# Fitting a minibinder to pyridoxamine 5'-phosphate oxidase

How do you cover a surface that is greasy in one place and polar right beside it? Our site, on pyridoxamine 5'-phosphate oxidase from Thermogemmatispora, mixes aromatic rings, charged side chains and exposed backbone. A binder has to fit those shapes while compensating polar groups for the water it displaces.

Here is the target: MSQRDMRAALQRRSEIEITVKGRSSGRAYTYPVWFILEGEALYLLPVRGTETGWYKNLRQAPTLQVRAGQQTFATDVRLIEDQDRVAAITERFREKYGARQIQAYYPLINVAVEVPLSGQPG

And here is our starting minibinder, 84 residues long: SLEKKFKKFLKYLGKNELKVFSSKGVSENDLFELLKKLEKEKSHKKQRKIIKKFLNKFFSDKGEKKPLASIILGFVNDEDEKPQ

The two are predicted to dock like this:
């Protein structure tokens, strides 16, 4: 079961790589990002909220590829603008990475991204 | 100009990240030279390597390097530049 292997890889990692399509150039751009795993999805916080370049790329084309070690998958994503959901996701980031680190590197948190694990309906 | 873009880069980094850089001995000139290299490099893969080498030069803590790398990449690859 590749989803079980993907979950195991994610649980061992503090960061993953995401690849998104550039909205003007069409080129692939790869970023190391922090994440949390919750239920059947990953959650990402763009480091500068809606002003984050890769988030703006997702607004135009809401798909991305995830790489966690040797495991990769691509999926459509959901952009989360509900502030109660964003706050809950942020608290999970604080639990995983430490409140001090989140405060230091995320001066603007106004959106999140939900990345369903491969093959699962939302 | 590169100088205008550098001022935007410093604002994008913000006070917390600049304090982190300063605490590790990274000068404003170091950051300027980094941006200059990244602006000349068209290959995204090579841009990632340039940033990694830069951060490894000043940081040993793996946790701090990853959000900084993402922030720098987000700035240089933001296609929301002044077009017309």

All the structures are models, and whether binding rises or falls is a computational prediction, unchecked by experiment. Each design mutates the best binder so far, the incumbent, and is compared with it. Mutated positions always belong to the binder.

## 1. Positions 78 and 79

We begin in helix 5, with asparagine in place of Asp78 and phenylalanine in place of Glu79. The design ties with the incumbent in silico. Asp78's salt bridges to target Arg23 and Lys56 disappear, as do Glu79's hydrogen bonds to the target's Arg23–Ser25 loop. New contacts elsewhere, including a hydrogen bond from binder Asn77 to target Tyr31, may compensate. After any tie, we keep the incumbent.

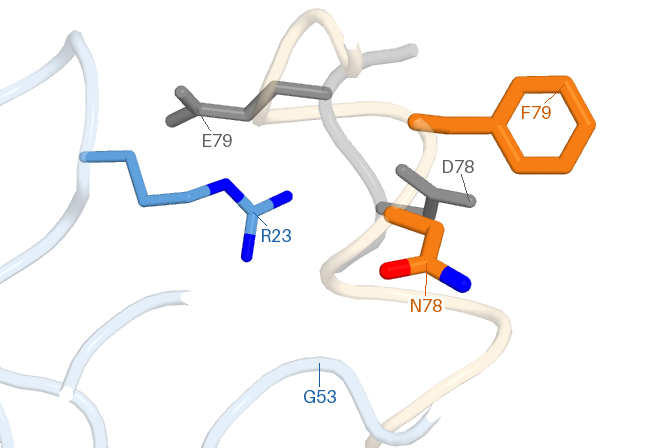
Asn78 and Phe79 with target Arg23 and Gly53, old binder overlaid; old side chains are gray, new ones orange and target residues blue. Each close-up shows one of several predicted models, with close polar atoms joined by dashes; the description keeps to bonds found in a majority of the models.

## 2. Position 20

Tryptophan in place of Val20, in helix 2, makes no clear difference in silico. Valine only grazes target Tyr105, whereas the larger ring rests against it. Added contact, then, need not improve predicted binding.

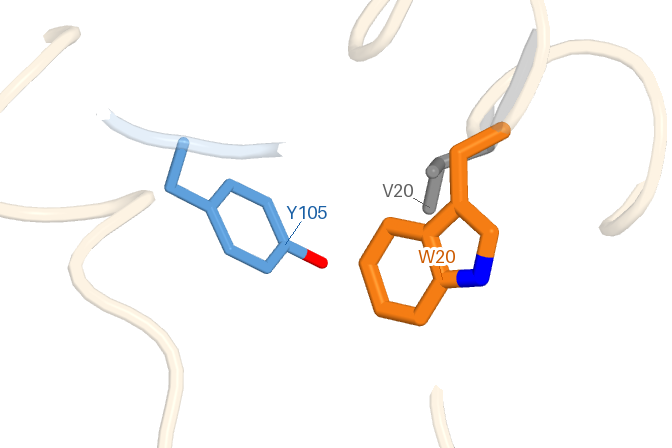
Tryptophan in place of Val20, beside target Tyr105.

## 3. Position 43

With tryptophan in place of Ser43, in a loop, the design underperforms in silico. Serine lies at the edge of target Arg27, while tryptophan finds no lasting partner. The binder shifts, and its Tyr12 and Leu13 lose their backbone hydrogen bonds to target Arg48. Perhaps the original pose cannot accommodate the bulk.

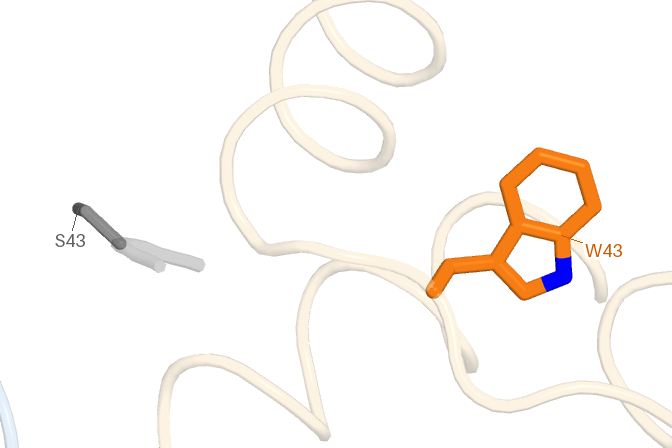
Tryptophan in place of Ser43, with the old binder laid onto the new pose.

## 4. Position 70

Glutamate in place of Ser70, in helix 5, outperforms the incumbent in silico by a wide margin. Serine hydrogen-bonds to the backbone of target Pro32. Glutamate reaches farther, lying against target Val33 and Val47 and hydrogen-bonding to Trp54. It plausibly suits both parts of this spot, offering carbon to the valines and an acceptor to the tryptophan. This design becomes the incumbent.

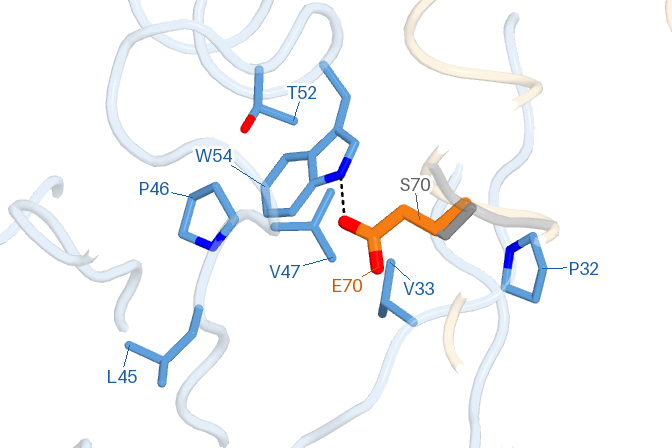
Glutamate in place of Ser70, among target Pro32, Val33, Val47 and Trp54.

## 5. Positions 64 and 66

In the same helix, take aspartate in place of Glu64 and valine in place of Lys66. The pair outperforms the incumbent in silico. Position 64 leaves target Gln101 to hydrogen-bond with Tyr105. Position 66 leaves that tyrosine and nestles against target Glu15, Pro32, Val33 and Trp34, a largely nonpolar patch that should suit valine. Binder Lys62 also gains a salt bridge to target Glu15. We cannot divide the credit, and both mutations go forward.

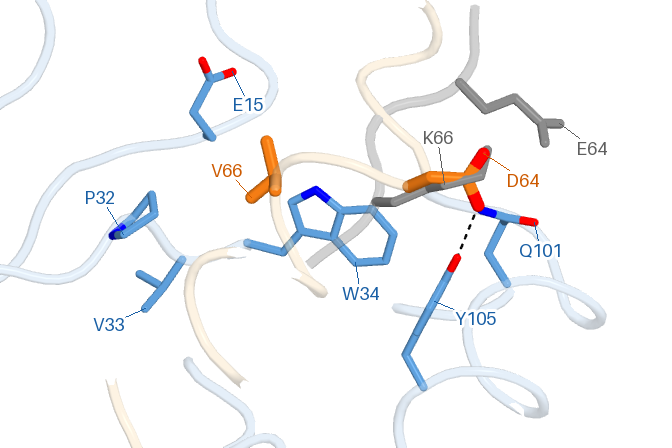
Asp64 and Val66 with target Glu15, Pro32, Trp34 and Tyr105, old binder overlaid.

## 6. Positions 62 and 63

Asparagine in place of Lys62 and glutamine in place of Gly63 leave performance level in silico. Helix 5 gives up its salt bridge to target Glu15, and a backbone hydrogen bond to target Gln101 becomes simple contact. Neither polar link appears essential.

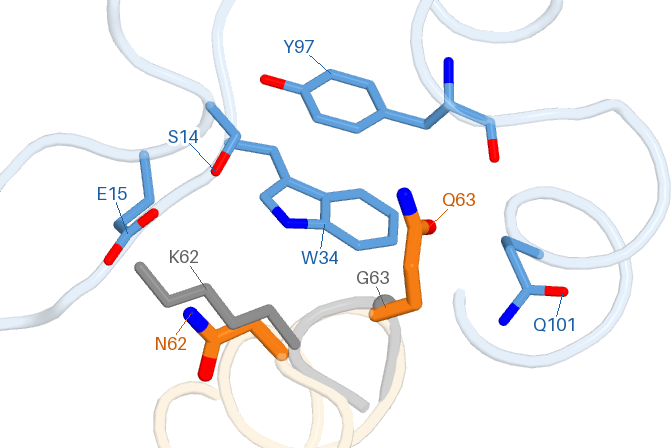
Asn62 and Gln63 replacing lysine and glycine, near target Glu15, Trp34 and Gln101.

## 7. Positions 67 and 80

Now we put methionine in place of Pro67 and glutamate in place of Asp80, both in helix 5. In silico, this outperforms the incumbent. Methionine keeps proline's contacts with target Trp34 and Tyr105 and extends to Tyr106, as a flexible nonpolar chain can among aromatic rings. Asp80 has no regular partner, but the longer glutamate forms a salt bridge with target Arg27 and a hydrogen bond with Tyr29. Binder Glu81 now holds the target loop around Ser24. Either mutation could drive the gain, and both enter the incumbent.

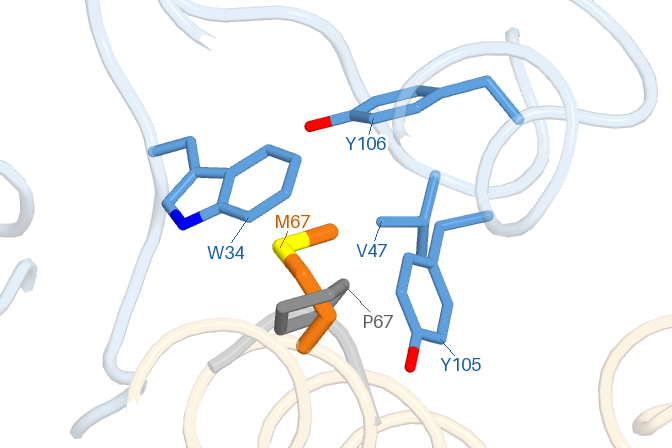
Methionine in place of Pro67, with target Trp34, Val47, Tyr105 and Tyr106.

## 8. Positions 44 and 48

Over in helix 4, tyrosine in place of His44 with glutamine in place of Arg48 matches the incumbent in silico. Histidine's hydrogen bond to the backbone of target Thr30 goes, along with arginine's salt bridge to target Glu17. Tyrosine, however, hydrogen-bonds to that glutamate and leans on the threonine, which may offset the losses.

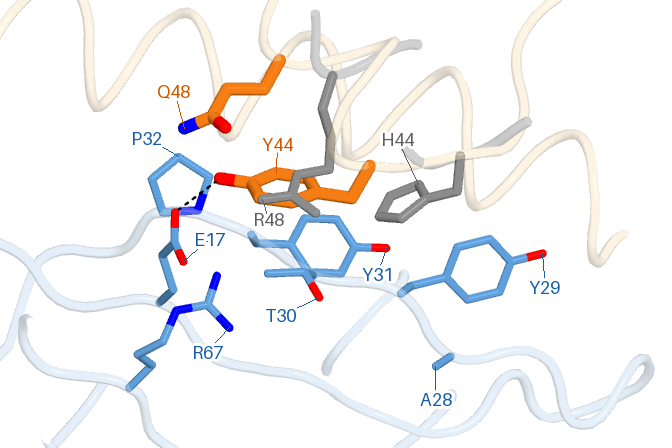
Tyr44 and Gln48 replacing histidine and arginine, near target Glu17, Tyr29 and Thr30.

## 9. Position 17

What about tryptophan in place of the binder's own Glu17, in helix 2? It is a draw in silico. The salt bridge to target Arg48 is lost, while contact with target Tyr105 remains. Binder Asp61 and the backbone of Asp64 gain hydrogen bonds to that tyrosine, possibly making up the difference.

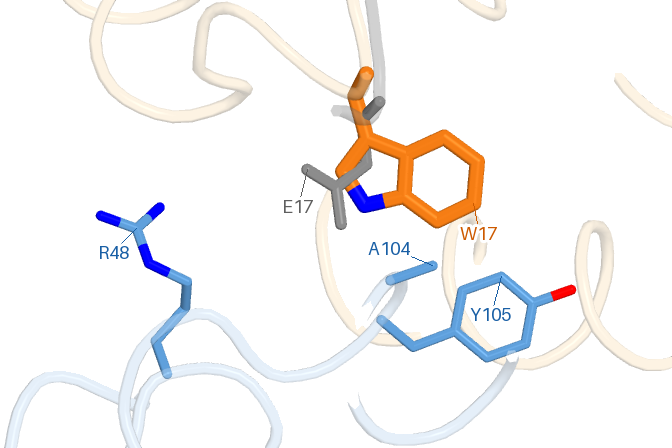
Tryptophan in place of binder Glu17, with target Arg48, Ala104 and Tyr105.

## 10. Positions 64 and 74

Glutamate in place of both Asp64 and Gly74, in helix 5, performs on a par with the incumbent in silico. Where glycine hardly reaches the target, Glu74 fits against target Tyr31 and Thr52 and hydrogen-bonds to Gly53 and Trp54. But position 64 loses its hydrogen bond to target Tyr105, and binder His44 its bond to target Thr30. The gains and losses may cancel.

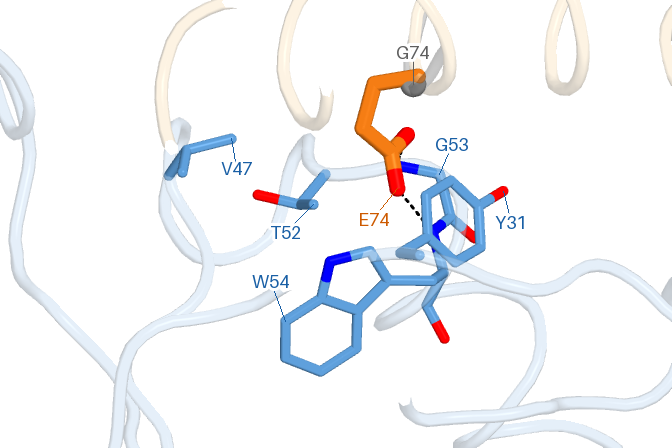
Glutamate in place of Gly74, with target Tyr31, Thr52, Gly53 and Trp54.

## 11. Positions 16 and 63

With tyrosine in place of both Asn16, in helix 2, and Gly63, in helix 5, the design holds even in silico. Tyr16 trades a hydrogen bond to the backbone of target Gln103 for contact with Tyr105. Tyr63 meets target Trp34 and Tyr97, where glycine only brushes the tryptophan. The contacts do not explain why this extra aromatic packing earns nothing.

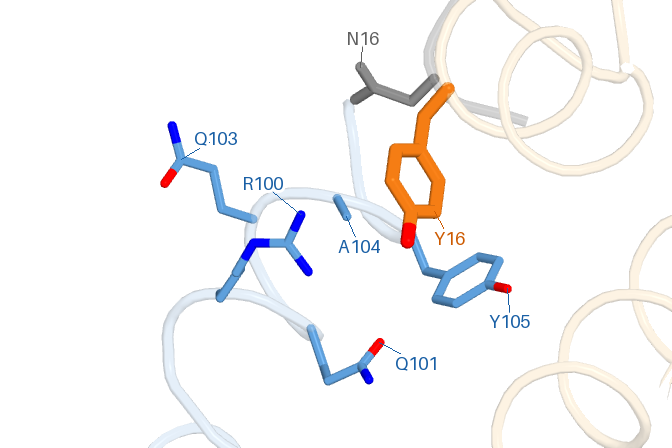
Tyrosine in place of Asn16, near target Gln103, Ala104 and Tyr105.

## 12. Positions 66 and 70

Next come isoleucine in place of Val66 and methionine in place of Glu70. This design underperforms badly in silico. Isoleucine keeps valine's contacts with target Glu15 and Pro32. Methionine still touches target Val47 but makes no hydrogen bond to Trp54, and neighboring binder Ile71 slips off that valine. Losing the carboxylate is the likelier cause, although the mutations are not tested separately.

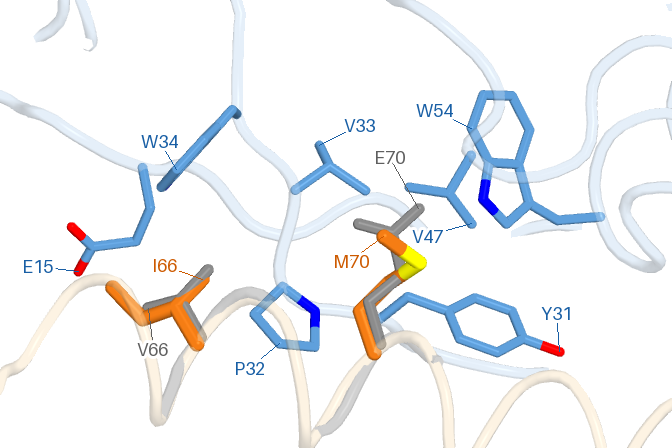
Ile66 and Met70 replacing valine and glutamate, with target Glu15, Pro32, Val47 and Trp54.

## 13. Position 44

Phenylalanine in place of His44 underperforms by a large margin in silico. The ring lies against target Tyr29 and Thr30 but cannot reproduce histidine's hydrogen bond to the Thr30 backbone. Recall that tyrosine, tolerated alongside Gln48, also loses that bond but finds another partner. We might infer that a ring facing this target strand needs a polar group.

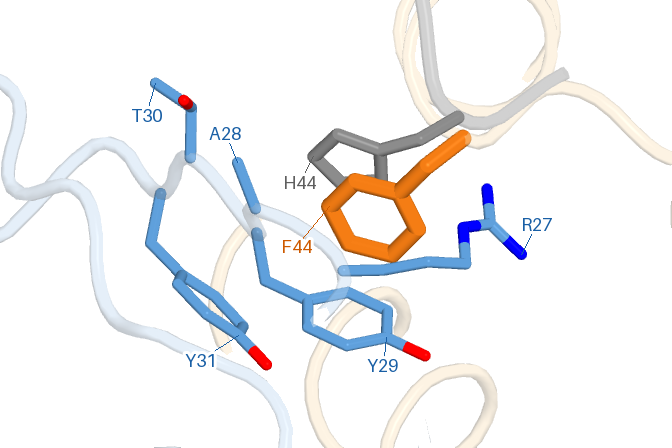
Phenylalanine in place of His44, along target Arg27 to Tyr31.

## 14. Position 71

In helix 5, glutamine in place of Ile71 keeps pace with the incumbent in silico. Isoleucine touches target Val47 and Tyr105; glutamine retains the valine and hydrogen-bonds to target Arg48. This border between nonpolar and charged surface seems to accept either chemistry. Binder His44 also loses its bond to target Thr30, so that bond alone probably cannot explain the phenylalanine result.

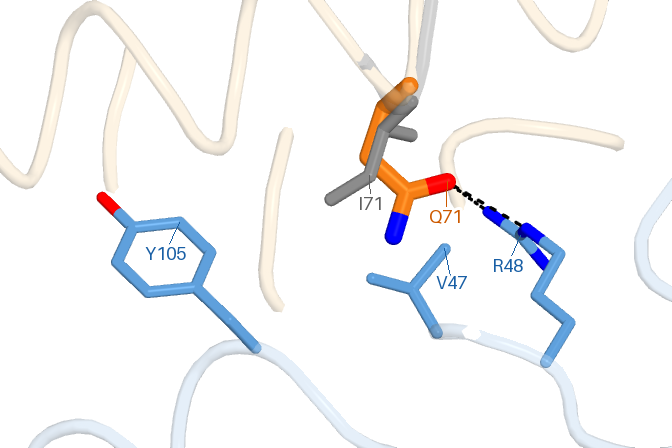
Glutamine in place of Ile71, with target Val47, Arg48 and Tyr105.

## 15. Positions 78 and 81

Put isoleucine in place of Asp78 and glutamine in place of Glu81, and the design underperforms in silico. Isoleucine cannot keep the salt bridges to target Arg23 and Lys56. Glu81 hydrogen-bonds to the target backbone from Arg23 to Ser25 and to the Ser25 and Tyr29 side chains; of these bonds, glutamine retains only that to Arg23. A carboxylate is well suited to such a cluster of donors. Since design 1 tolerates losing Asp78, suspicion falls on position 81, though both background and replacement differ.

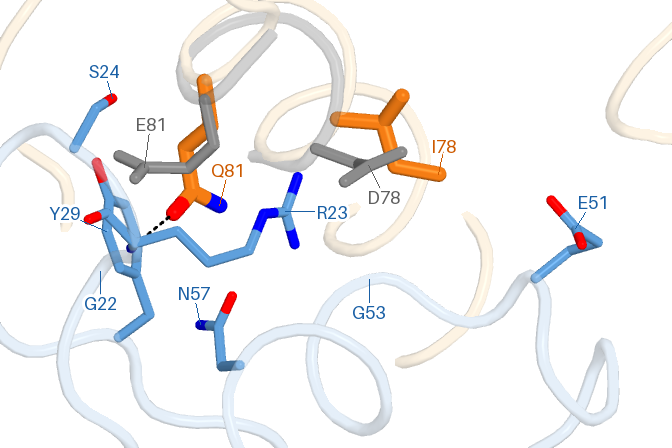
Ile78 and Gln81 replacing aspartate and glutamate, near target Arg23, Ser24, Tyr29 and Gly53.

## 16. Position 48

Leucine in place of binder Arg48, in helix 4, underperforms the incumbent in silico. Arginine pairs with target Glu17 and rests on Thr30, whereas leucine makes no persistent contact. Glutamine is tolerated here alongside Tyr44, so polarity may matter more than charge itself.

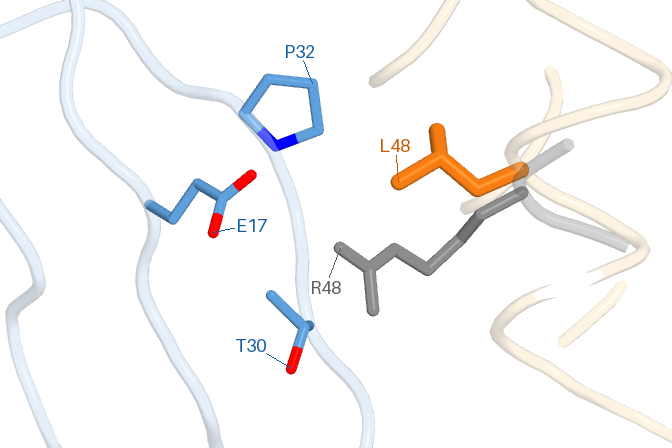
Leucine in place of binder Arg48, with target Glu17, Thr30 and Pro32.

## 17. Positions 70 and 81

Consider isoleucine in place of Glu70 and threonine in place of Glu81. In silico, the combination underperforms severely. Isoleucine sits against target Pro32, Val33 and Trp34, without the hydrogen bond to Trp54. The short threonine lets go of the target's Arg23–Ser25 loop altogether. This agrees with designs 12 and 15 in suggesting that both glutamates matter, but it isolates neither.

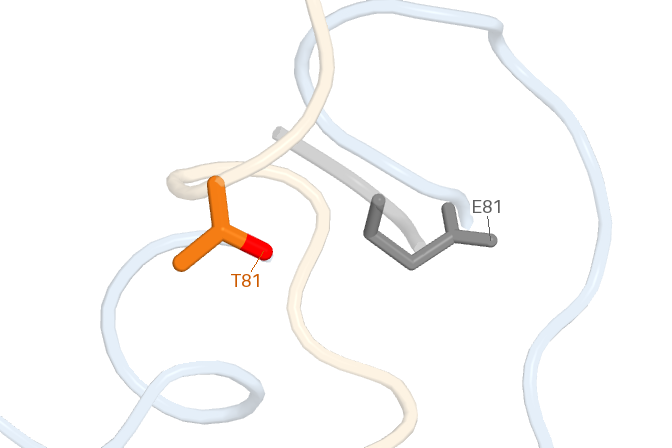
Threonine in place of Glu81, with the old binder laid onto the new pose.

## 18. Position 77

Isoleucine in place of Asn77, in helix 5, comes out even in silico. It preserves contact with target Tyr29 and Tyr31 while dropping the hydrogen bond to Tyr31, so covering these rings may be enough. The salt bridge from binder Arg48 to target Glu17 also disappears without evident cost.

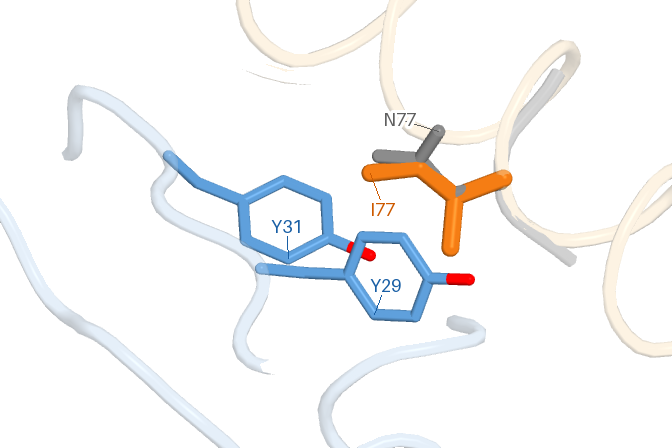
Isoleucine in place of Asn77, against target Tyr29 and Tyr31.

## What this target wants

The best overall is design 7, which far outperforms the start in silico. It carries aspartate in place of Glu64, valine in place of Lys66, methionine in place of Pro67, glutamate in place of Ser70 and glutamate in place of Asp80.

Here is its sequence: SLEKKFKKFLKYLGKNELKVFSSKGVSENDLFELLKKLEKEKSHKKQRKIIKKFLNKFFSDKGDKVMLAEIILGFVNDEEEKPQ

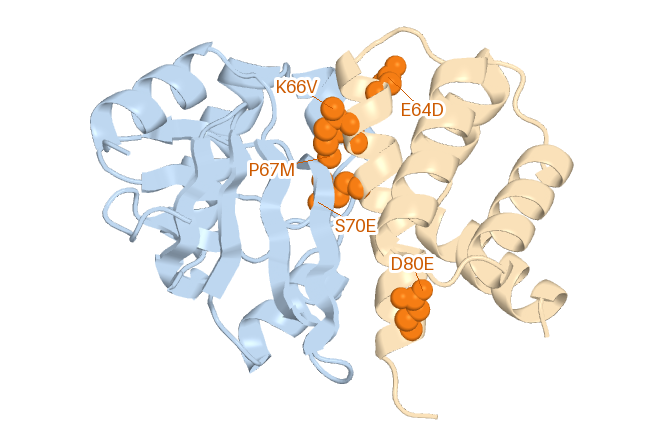
The whole final complex, with the target pale blue, the binder pale orange and side chains that differ from the start as orange spheres.

The predictions favor an interface carried mainly by binder helix 5. The clearest preference is for glutamate at position 70, reaching past target Val33 and Val47 to hydrogen-bond with Trp54. Paired mutations, which give less certain evidence, support a compact nonpolar residue at 66 against target Pro32, a flexible nonpolar one at 67 among target Trp34, Tyr105 and Tyr106, and a short acceptor at 64. Farther along, the models favor acidic residues at binder positions 78, 80 and 81, facing target Lys56, Arg27 and the Arg23–Ser25 loop.

On helix 4, the predictions favor a ring that can hydrogen-bond at position 44 and a polar side chain at 48. Binder positions 16, 17, 20, 62, 63, 71 and 77 appear more forgiving.

For predicted binding, avoid purely nonpolar side chains at binder positions 44, 48 and 70, a bulky ring at 43, and stripping the acids from 78 and 81 together. Extra aromatic bulk around target Tyr105 brings no clear computed gain. What the models favor here is close packing that still gives the target's polar groups a partner.